# Mutating a minibinder against the RNA polymerase subunit Rpo4

A tyrosine on one of the target's helices offers a broad aromatic ring at this binding site, which also takes in aliphatic side chains from nearby helices and a short β-strand. The target is the DNA-directed RNA polymerase subunit Rpo4 from Candidatus Micrarchaeota, and the binder was an 82-residue minibinder. All structures here were modeled, and every verdict on binding is a prediction drawn from them, not a measurement.

Target sequence: MIDKAVRSNRPATLAEVAEILEKRKEEGELGFEQQTTLAYATKYAKLSKKKAAELMEELQKKDKIKPAVAAKIADILPKNSDQIRLIFANERYSLSSAEIEEVLKIVEKYRK

Starting binder sequence: MIEKIFKELLKEFKKRIKEAGKKVRVFYALLPDGDEYHIIVLIVKLNVSARFLSILEDASEEEVREAISEFLNMIYEDVISQ

This is the structural model for those sequences.
Amino acid sequence: MIDKAVRSNRPATLAEVAEILEKRKEEGELGFEQQTTLAYATKYAKLSKKKAAELMEELQKKDKIKPAVAAKIADILPKNSDQIRLIFANERYSLSSAEIEEVLKIVEKYRK
Amino acid sequence: MIEKIFKELLKEFKKRIKEAGKKVRVFYALLPDGDEYHIIVLIVKLNVSARFLSILEDASEEEVREAISEFLNMIYEDVISQ
Repeated sequence: MIDKAVRSNRPATLAEVAEILEKRKEEGELGFEQQTTLAYATKYAKLSKKKAAELMEELQKKDKIKPAVAAKIADILPKNSDQIRLIFANERYSLSSAEIEEVLKIVEKYRK
Repeated sequence: MIEKIFKELLKEFKKRIKEAGKKVRVFYALLPDGDEYHIIVLIVKLNVSARFLSILEDASEEEVREAISEFLNMIYEDVISQ
């Protein structure tokens, strides 16, 4: 294993990506790939980094919600149970109707 | 060194995605940051997703190659599962 060289390897929300690149932009001009990535992250991010991080933290209190799925939920902000089921479509397990309703209640706190 | 290795592995990654029948747009940002090197990959398809990698700046070529390979493979598995 090479874990000692790797400081971090994780999912990121679009809001986090945008903030990282905006901070880098304050330190100097962005290259073409950096600016293009910033443009797409900004276009699709629905929450501020702070709110996206708070939503992810709250979602991950549930055992079934791993970091990658939490990031997807924070980026998509699902409106109903069907959208949540779609996010989980390729997971090895599904959420019960009650679990889905809990997720929706959590997401609704961040929609505005 | 890290940029060259990343671009080489990204080319192979894009080929694997195409061979798997997936149509996605791939964007990236390479960000030297003190004693670390940060890599962001953003995937645009029906939904958009991103993953972040930070490696020590002075890691060996072998360590860098293995870290980026694992990072891109995790993205690949996520893309294929959709």

In the starting model, the binder's third strand paired with the target's backbone between A5 and A12, while its first two strands lay against the helical surface bearing target V17, I20, L21, T37 and Y40. Each mutation was made in the binder and compared with the working design, the best sequence up to that point.

## 1. L53I

Our calculations indicated that L53I was neutral toward complex formation. On the third strand, L53 had rested against target N9, and isoleucine kept that contact while also reaching target V6. The two isomers apparently served equally well, and leucine stayed.

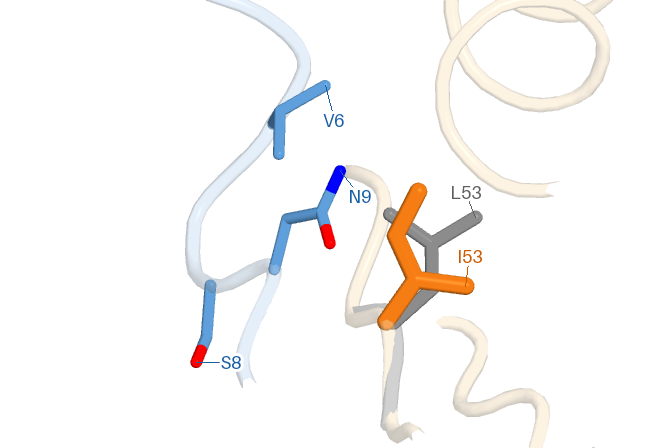
L53I near target V6, S8 and N9, with the old side chain in gray, the new one in orange and target residues in blue. The close-ups each come from a single predicted structure, whose polar contacts are dashed; a bond that most other predictions lack is treated as absent in the text.

## 2. F52Y

Relative to the working design, F52Y did not alter the predicted association. Either ring on the third strand lay against target S8, R10 and I20, with the backbone hydrogen-bonded to R10. The added hydroxyl found no partner on the target, and binder S54 lost its side-on contact with S8. Phenylalanine was kept.

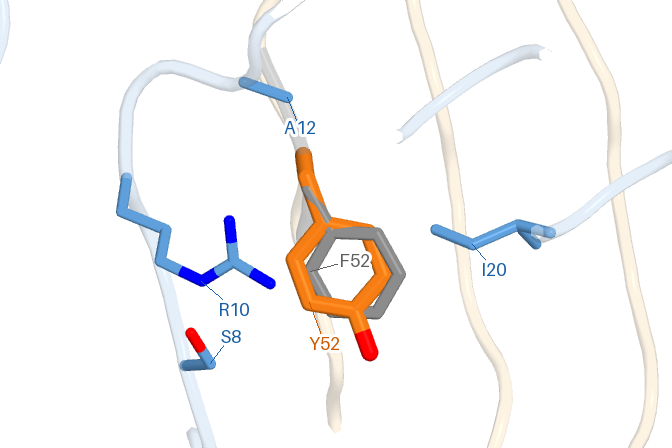
F52Y with target S8, R10, A12 and I20.

## 3. E36D

Carrying E36D, the binder formed a modeled interaction that matched that of the working design. This second-strand acid made a salt bridge with target R7 before and after being shortened. The long, flexible arginine could probably meet either carboxylate, and the mutation was not adopted.

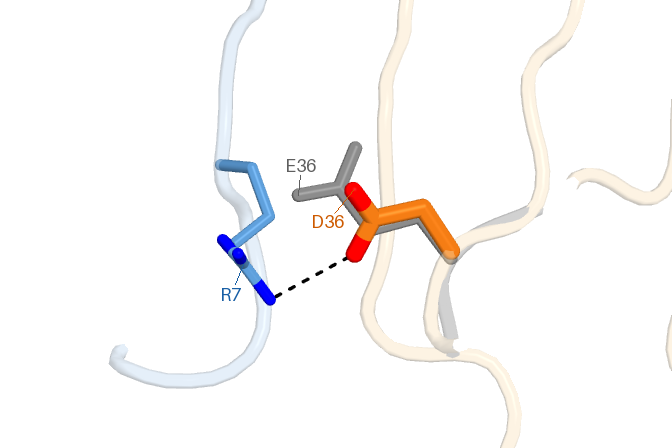
E36D beside target R7.

## 4. A50V

With A50V, the predicted interaction was reinforced. In the loop leading into the third strand, A50 had touched target A12 and shared a backbone hydrogen bond with it. Valine preserved both and extended to target L14, so its extra methyl groups probably covered hydrophobic surface that alanine could not reach.

The surroundings shifted too. Binder V44 came against target Y40 as binder R25 and L42 left it, L42 reached target V17, and binder R51 bonded to the backbone of target N9. This mutant became the working design.

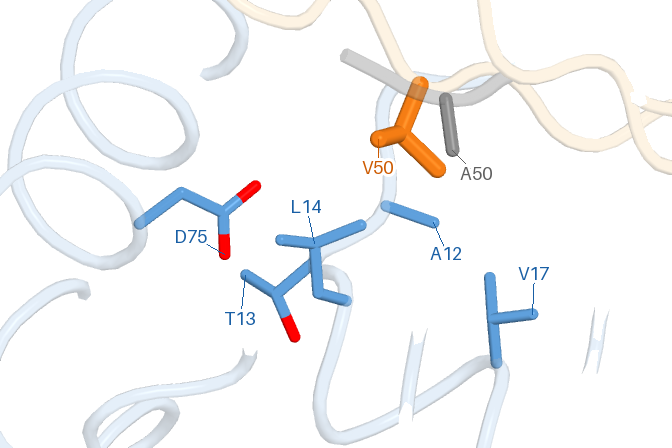
A50V among target A12, T13, L14, V17 and D75.

## 5. A29L

The calculations indicated that A29L disfavored complex formation. On the first strand, A29 had fitted against target L21 and Q34. Leucine added target T37, but its neighbors paid for it: binder Y28 and L30 lost their backbone hydrogen bonds to T37 and Q34, and binder L31 came off L21. The larger side chain likely propped the strand away from the helix, and alanine was retained.

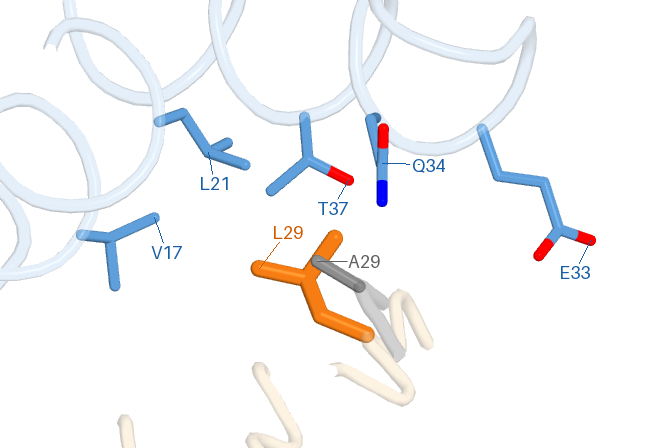
A29L facing target V17, L21, E33, Q34 and T37.

## 6. S49P

Compared with the working design, S49P strengthened the predicted association. The loop serine had only grazed target K72, whereas proline settled against both K72 and A68. Its ring offers a nonpolar surface to the alanine and the lysine's hydrocarbon stem, and may also have stiffened the loop.

Binder K45 gained a backbone hydrogen bond to target Y40, and binder L42 returned to that ring while leaving target L14, V17 and T37. The working design now carried S49P/A50V.

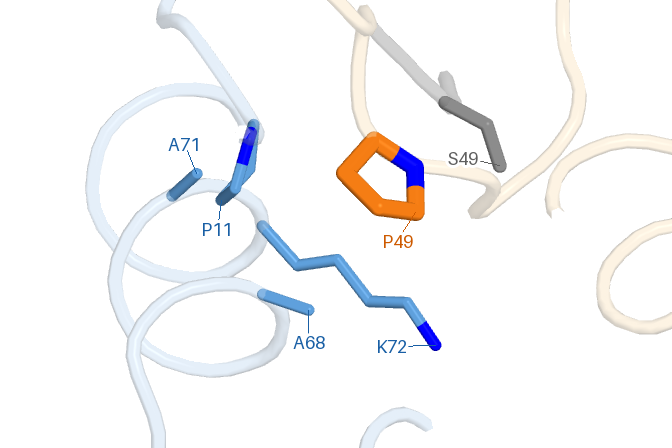
S49P with target P11, A68, A71 and K72.

## 7. D78E

With D78E in place, the binder's computed interaction equaled that of the working design. D78, on the second helix, had begun with a salt bridge to target K72 but by now had no stable partner on the target. Glutamate restored the bridge, and binder E36 paired again with target R7. Such ion pairs may barely repay the cost of shedding water, and aspartate stayed.

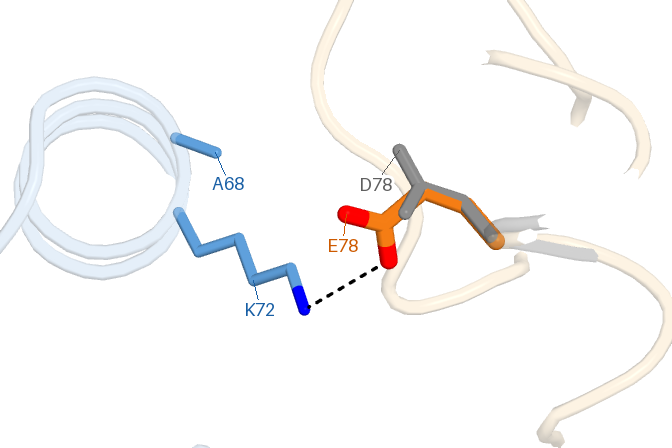
D78E near target A68 and K72.

## 8. L42V

L42V left the predicted interaction undisturbed. On the second strand, leucine had leaned on target Y40. Valine touched both Y40 and target L14, while the bond from binder K45 to Y40 disappeared. The position seemed to accept either size of aliphatic side chain, and the working design was unchanged.

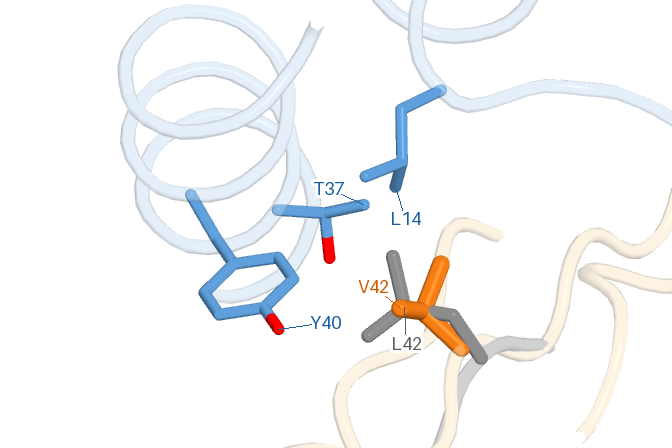
L42V with target L14, T37 and Y40.

## 9. N47T

By our calculations, N47T neither favored nor disfavored complex formation. The loop asparagine had made a hydrogen bond involving backbone with target K72, whereas threonine contacted and bonded to target N90. Binder L42, L46 and R51 picked up target L14, I76 and P11, respectively, but binder K45 and S81 lost their bonds to Y40 and N90. The exchanges apparently balanced, and asparagine remained.

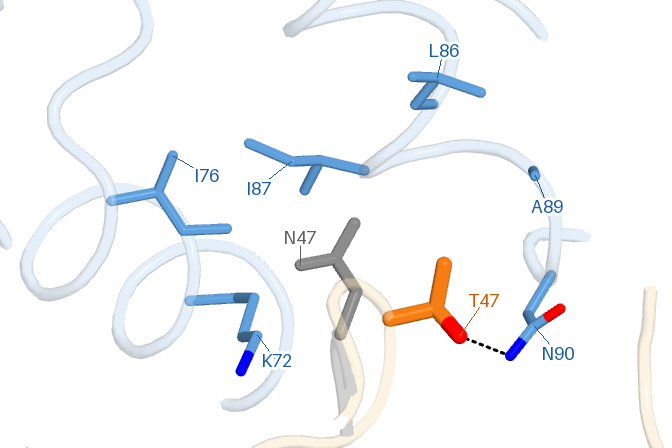
N47T among target K72, I76, L86, I87, A89 and N90.

## 10. F27H

Relative to the working design, F27H made no appreciable difference to the modeled association. Like phenylalanine, histidine on the first strand covered target T36, T37 and Y40, although binder I55 slipped off target A5 elsewhere. A smaller, more polar ring appeared sufficient here, but it was not carried forward.

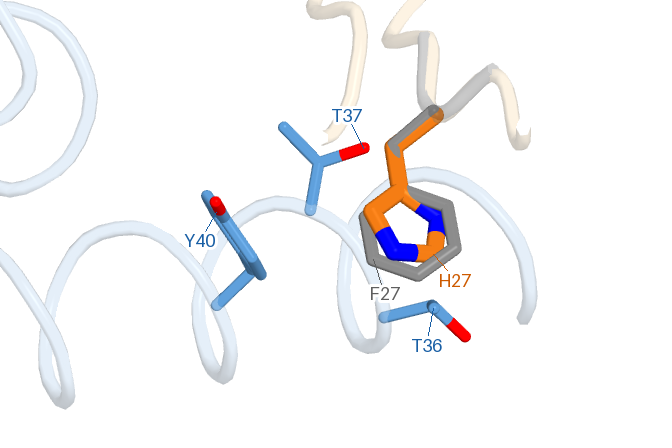
F27H against target T36, T37 and Y40.

## 11. L31M

Bearing L31M, the binder was predicted to interact about as strongly as the working design. Leucine on the first strand had spanned target L21, R24 and Q34. Methionine held only L21, while binder R51 gained target P11. The hydrophobic contact with L21 may be the one that matters most at this position. Leucine was kept.

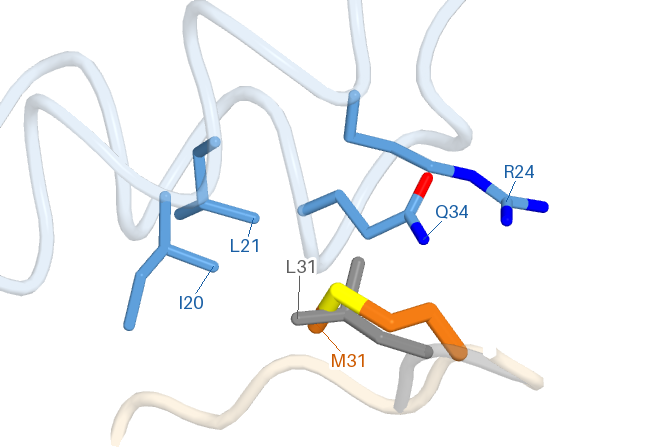
L31M with target I20, L21, R24 and Q34.

## 12. I40E

Owing to I40E, the predicted interaction was undermined. Binder I40, on the second strand, had sat on target V17 and I20, and glutamate retained only V17. Binder A29 also lost target Q34 and T37, and binder K45 its bond to target Y40. New contacts from binder L42 to target L14, V17 and T37 did not make up the difference. Pressing a carboxylate onto a nonpolar patch was the likely cost, and the mutation was dropped.

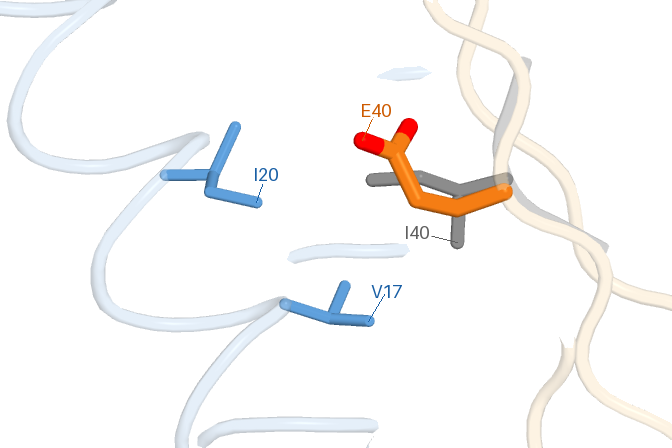
I40E facing target V17 and I20.

## 13. K45Y

Our calculations showed K45Y to be neutral for complex formation. The loop lysine had supplied a backbone hydrogen bond to target Y40, whereas tyrosine made no lasting contact with the target. Binder E63 gained target M1, and binder I55 lost target A5. As with L42V and N47T, the bond to Y40 looked dispensable. Lysine stayed.

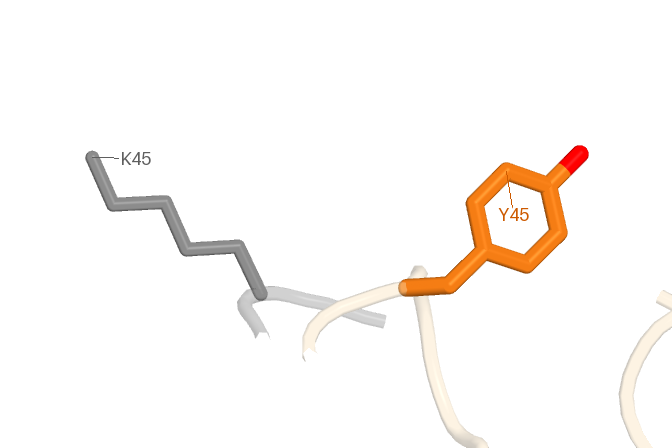
K45Y with the old binder laid onto the new pose and no target residue close enough to be drawn.

## 14. M74F

Against the working design, M74F left the predicted association unchanged. Methionine and phenylalanine on the second helix both merely brushed target N9, while binder R51 gained target P11 and binder I55 lost target A5. The position probably lay too far toward the margin for a ring to help, and methionine was retained.

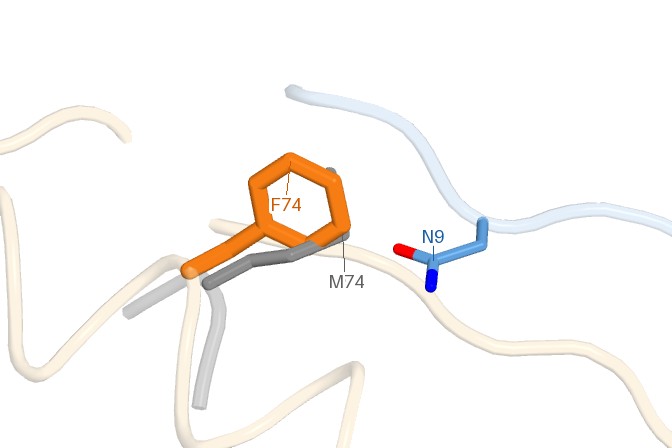
M74F near target N9.

## 15. F52Y

Carrying F52Y, now alongside S49P/A50V, the binder again matched the working design in modeled binding. Tyrosine kept the backbone bond to target R10 and the contacts with R10 and I20, but gave up target S8. Binder E36 regained its salt bridge to target R7, and binder I55 left target A5. The hydroxyl offered no evident advantage in either background, so phenylalanine remained.

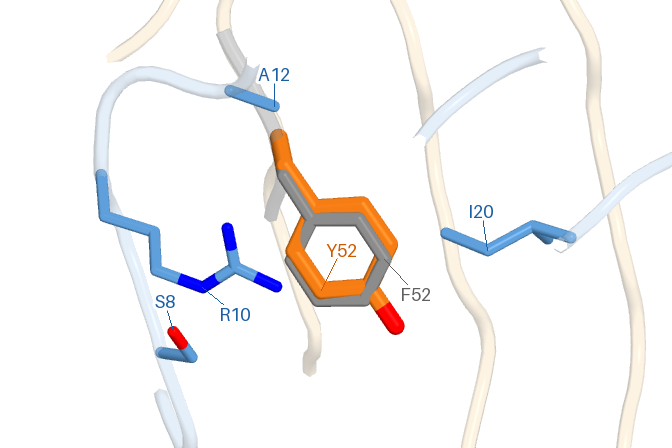
F52Y in the S49P/A50V background, with target S8, R10, A12 and I20.

## 16. P32R

With P32R, the computed interaction was undisturbed. The first-strand proline had scarcely reached target R24, and arginine found no consistent partner, presumably staying clear of that like charge. Binder L31 added target I20 and binder S54 added target S8, without a net gain. The mutation was set aside.

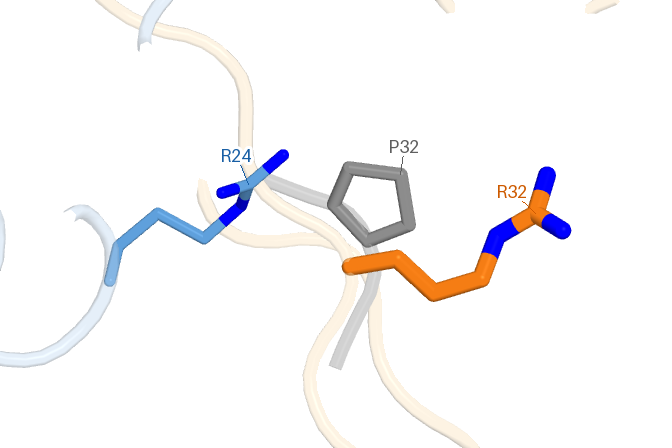
P32R near target R24.

## 17. S81N

The calculations indicated that S81N had no appreciable effect on complex formation. Near the end of the second helix, serine and asparagine each touched target N90 and made a backbone hydrogen bond with it. A bond through the main chain may depend little on which small polar side chain is present. Serine was kept.

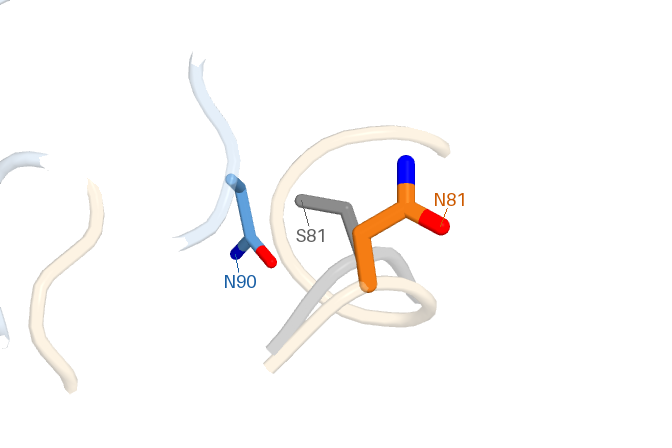
S81N beside target N90.

## 18. I55R

Relative to the working design, I55R greatly weakened the predicted association. On the third strand, isoleucine had rested on target A5, and arginine touched both A5 and V6. Farther off, binder A29 lost target T37, binder I40 lost target I20 and binder K45 lost its bond to target Y40, although binder E36 and L42 gained a salt bridge to R7 and a contact with L14.

These changes do not fully explain so large a drop, and several neutral mutants had lost the I55 contact with A5 altogether. Replacing a β-branched hydrophobic residue with a long, charged one may have unsettled the strand or the seating of the whole sheet. Isoleucine stayed.

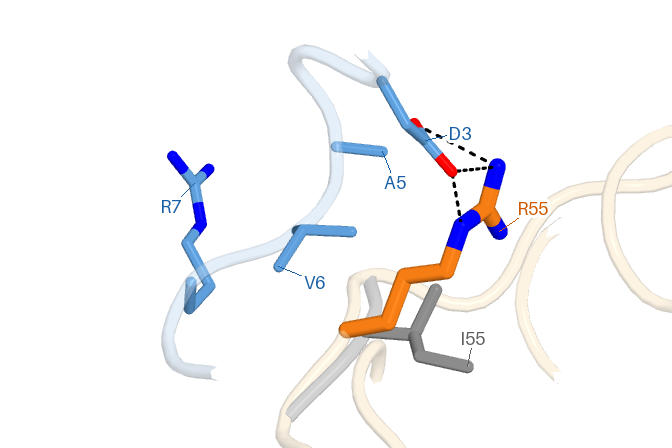
I55R with target D3, A5, V6 and R7.

## 19. L30R

Carrying L30R, the binder formed a predicted interaction weaker than that of the working design. L30, on the first strand, had met the target through a backbone hydrogen bond to Q34. Arginine kept it and added a backbone bond and a salt bridge to target E33. The contacts therefore do not account for the decline, though leucine may have supported the binder's own fold. The mutation was not adopted.

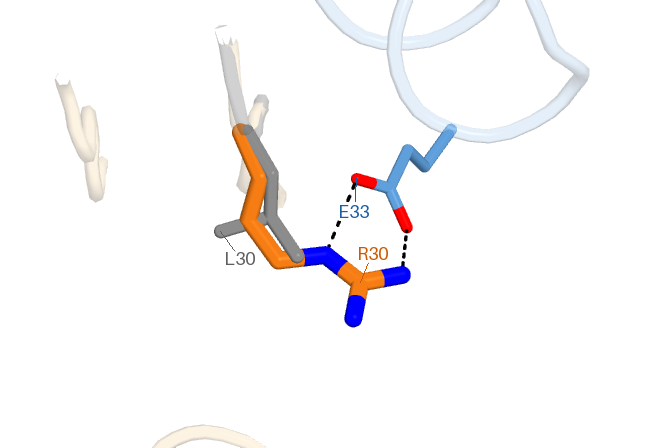
L30R beside target E33.

## The resulting design

The best design was the S49P/A50V double mutant. It was predicted to bind far better than the starting sequence, and its interface was modeled with confidence.

Final binder sequence: MIEKIFKELLKEFKKRIKEAGKKVRVFYALLPDGDEYHIIVLIVKLNVPVRFLSILEDASEEEVREAISEFLNMIYEDVISQ

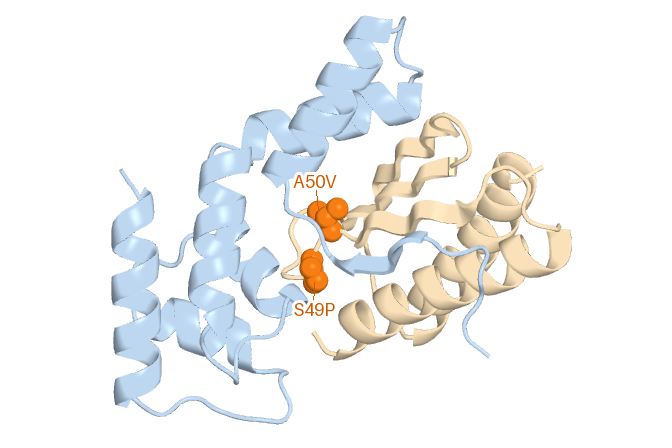
The final complex, with the target in pale blue, the binder in pale orange and the side chains that differ from the start as orange spheres.

## What the predictions favor against Rpo4

The models favor a binder that pairs its backbone with target A5, R7, S8, R10 and A12, here through binder positions 56, 54, 52 and 50. Within that stretch, position 52 suits an aromatic ring over target R10 and I20, and position 53 accepts leucine or isoleucine. Both predicted gains came from compact, nonpolar residues in the loop before the strand: proline at 49 against target A68 and K72, and valine at 50 against target A12 and L14.

On the helical surface, the predictions favor a hydrophobic residue at binder position 40 over target V17 and I20, and a small one at 29, where the first strand runs close to target Q34 and T37. Leucine or methionine at 31 can cover target L21, while a ring at 27 and an aliphatic side chain at 42 suit target Y40.

They disfavor bulk at 29 and the charged replacements tried at 30, 40 and especially 55. Swaps at the margins, at binder positions 32, 36, 45, 47, 74, 78 and 81, changed little, and a new salt bridge was no assurance of better predicted binding.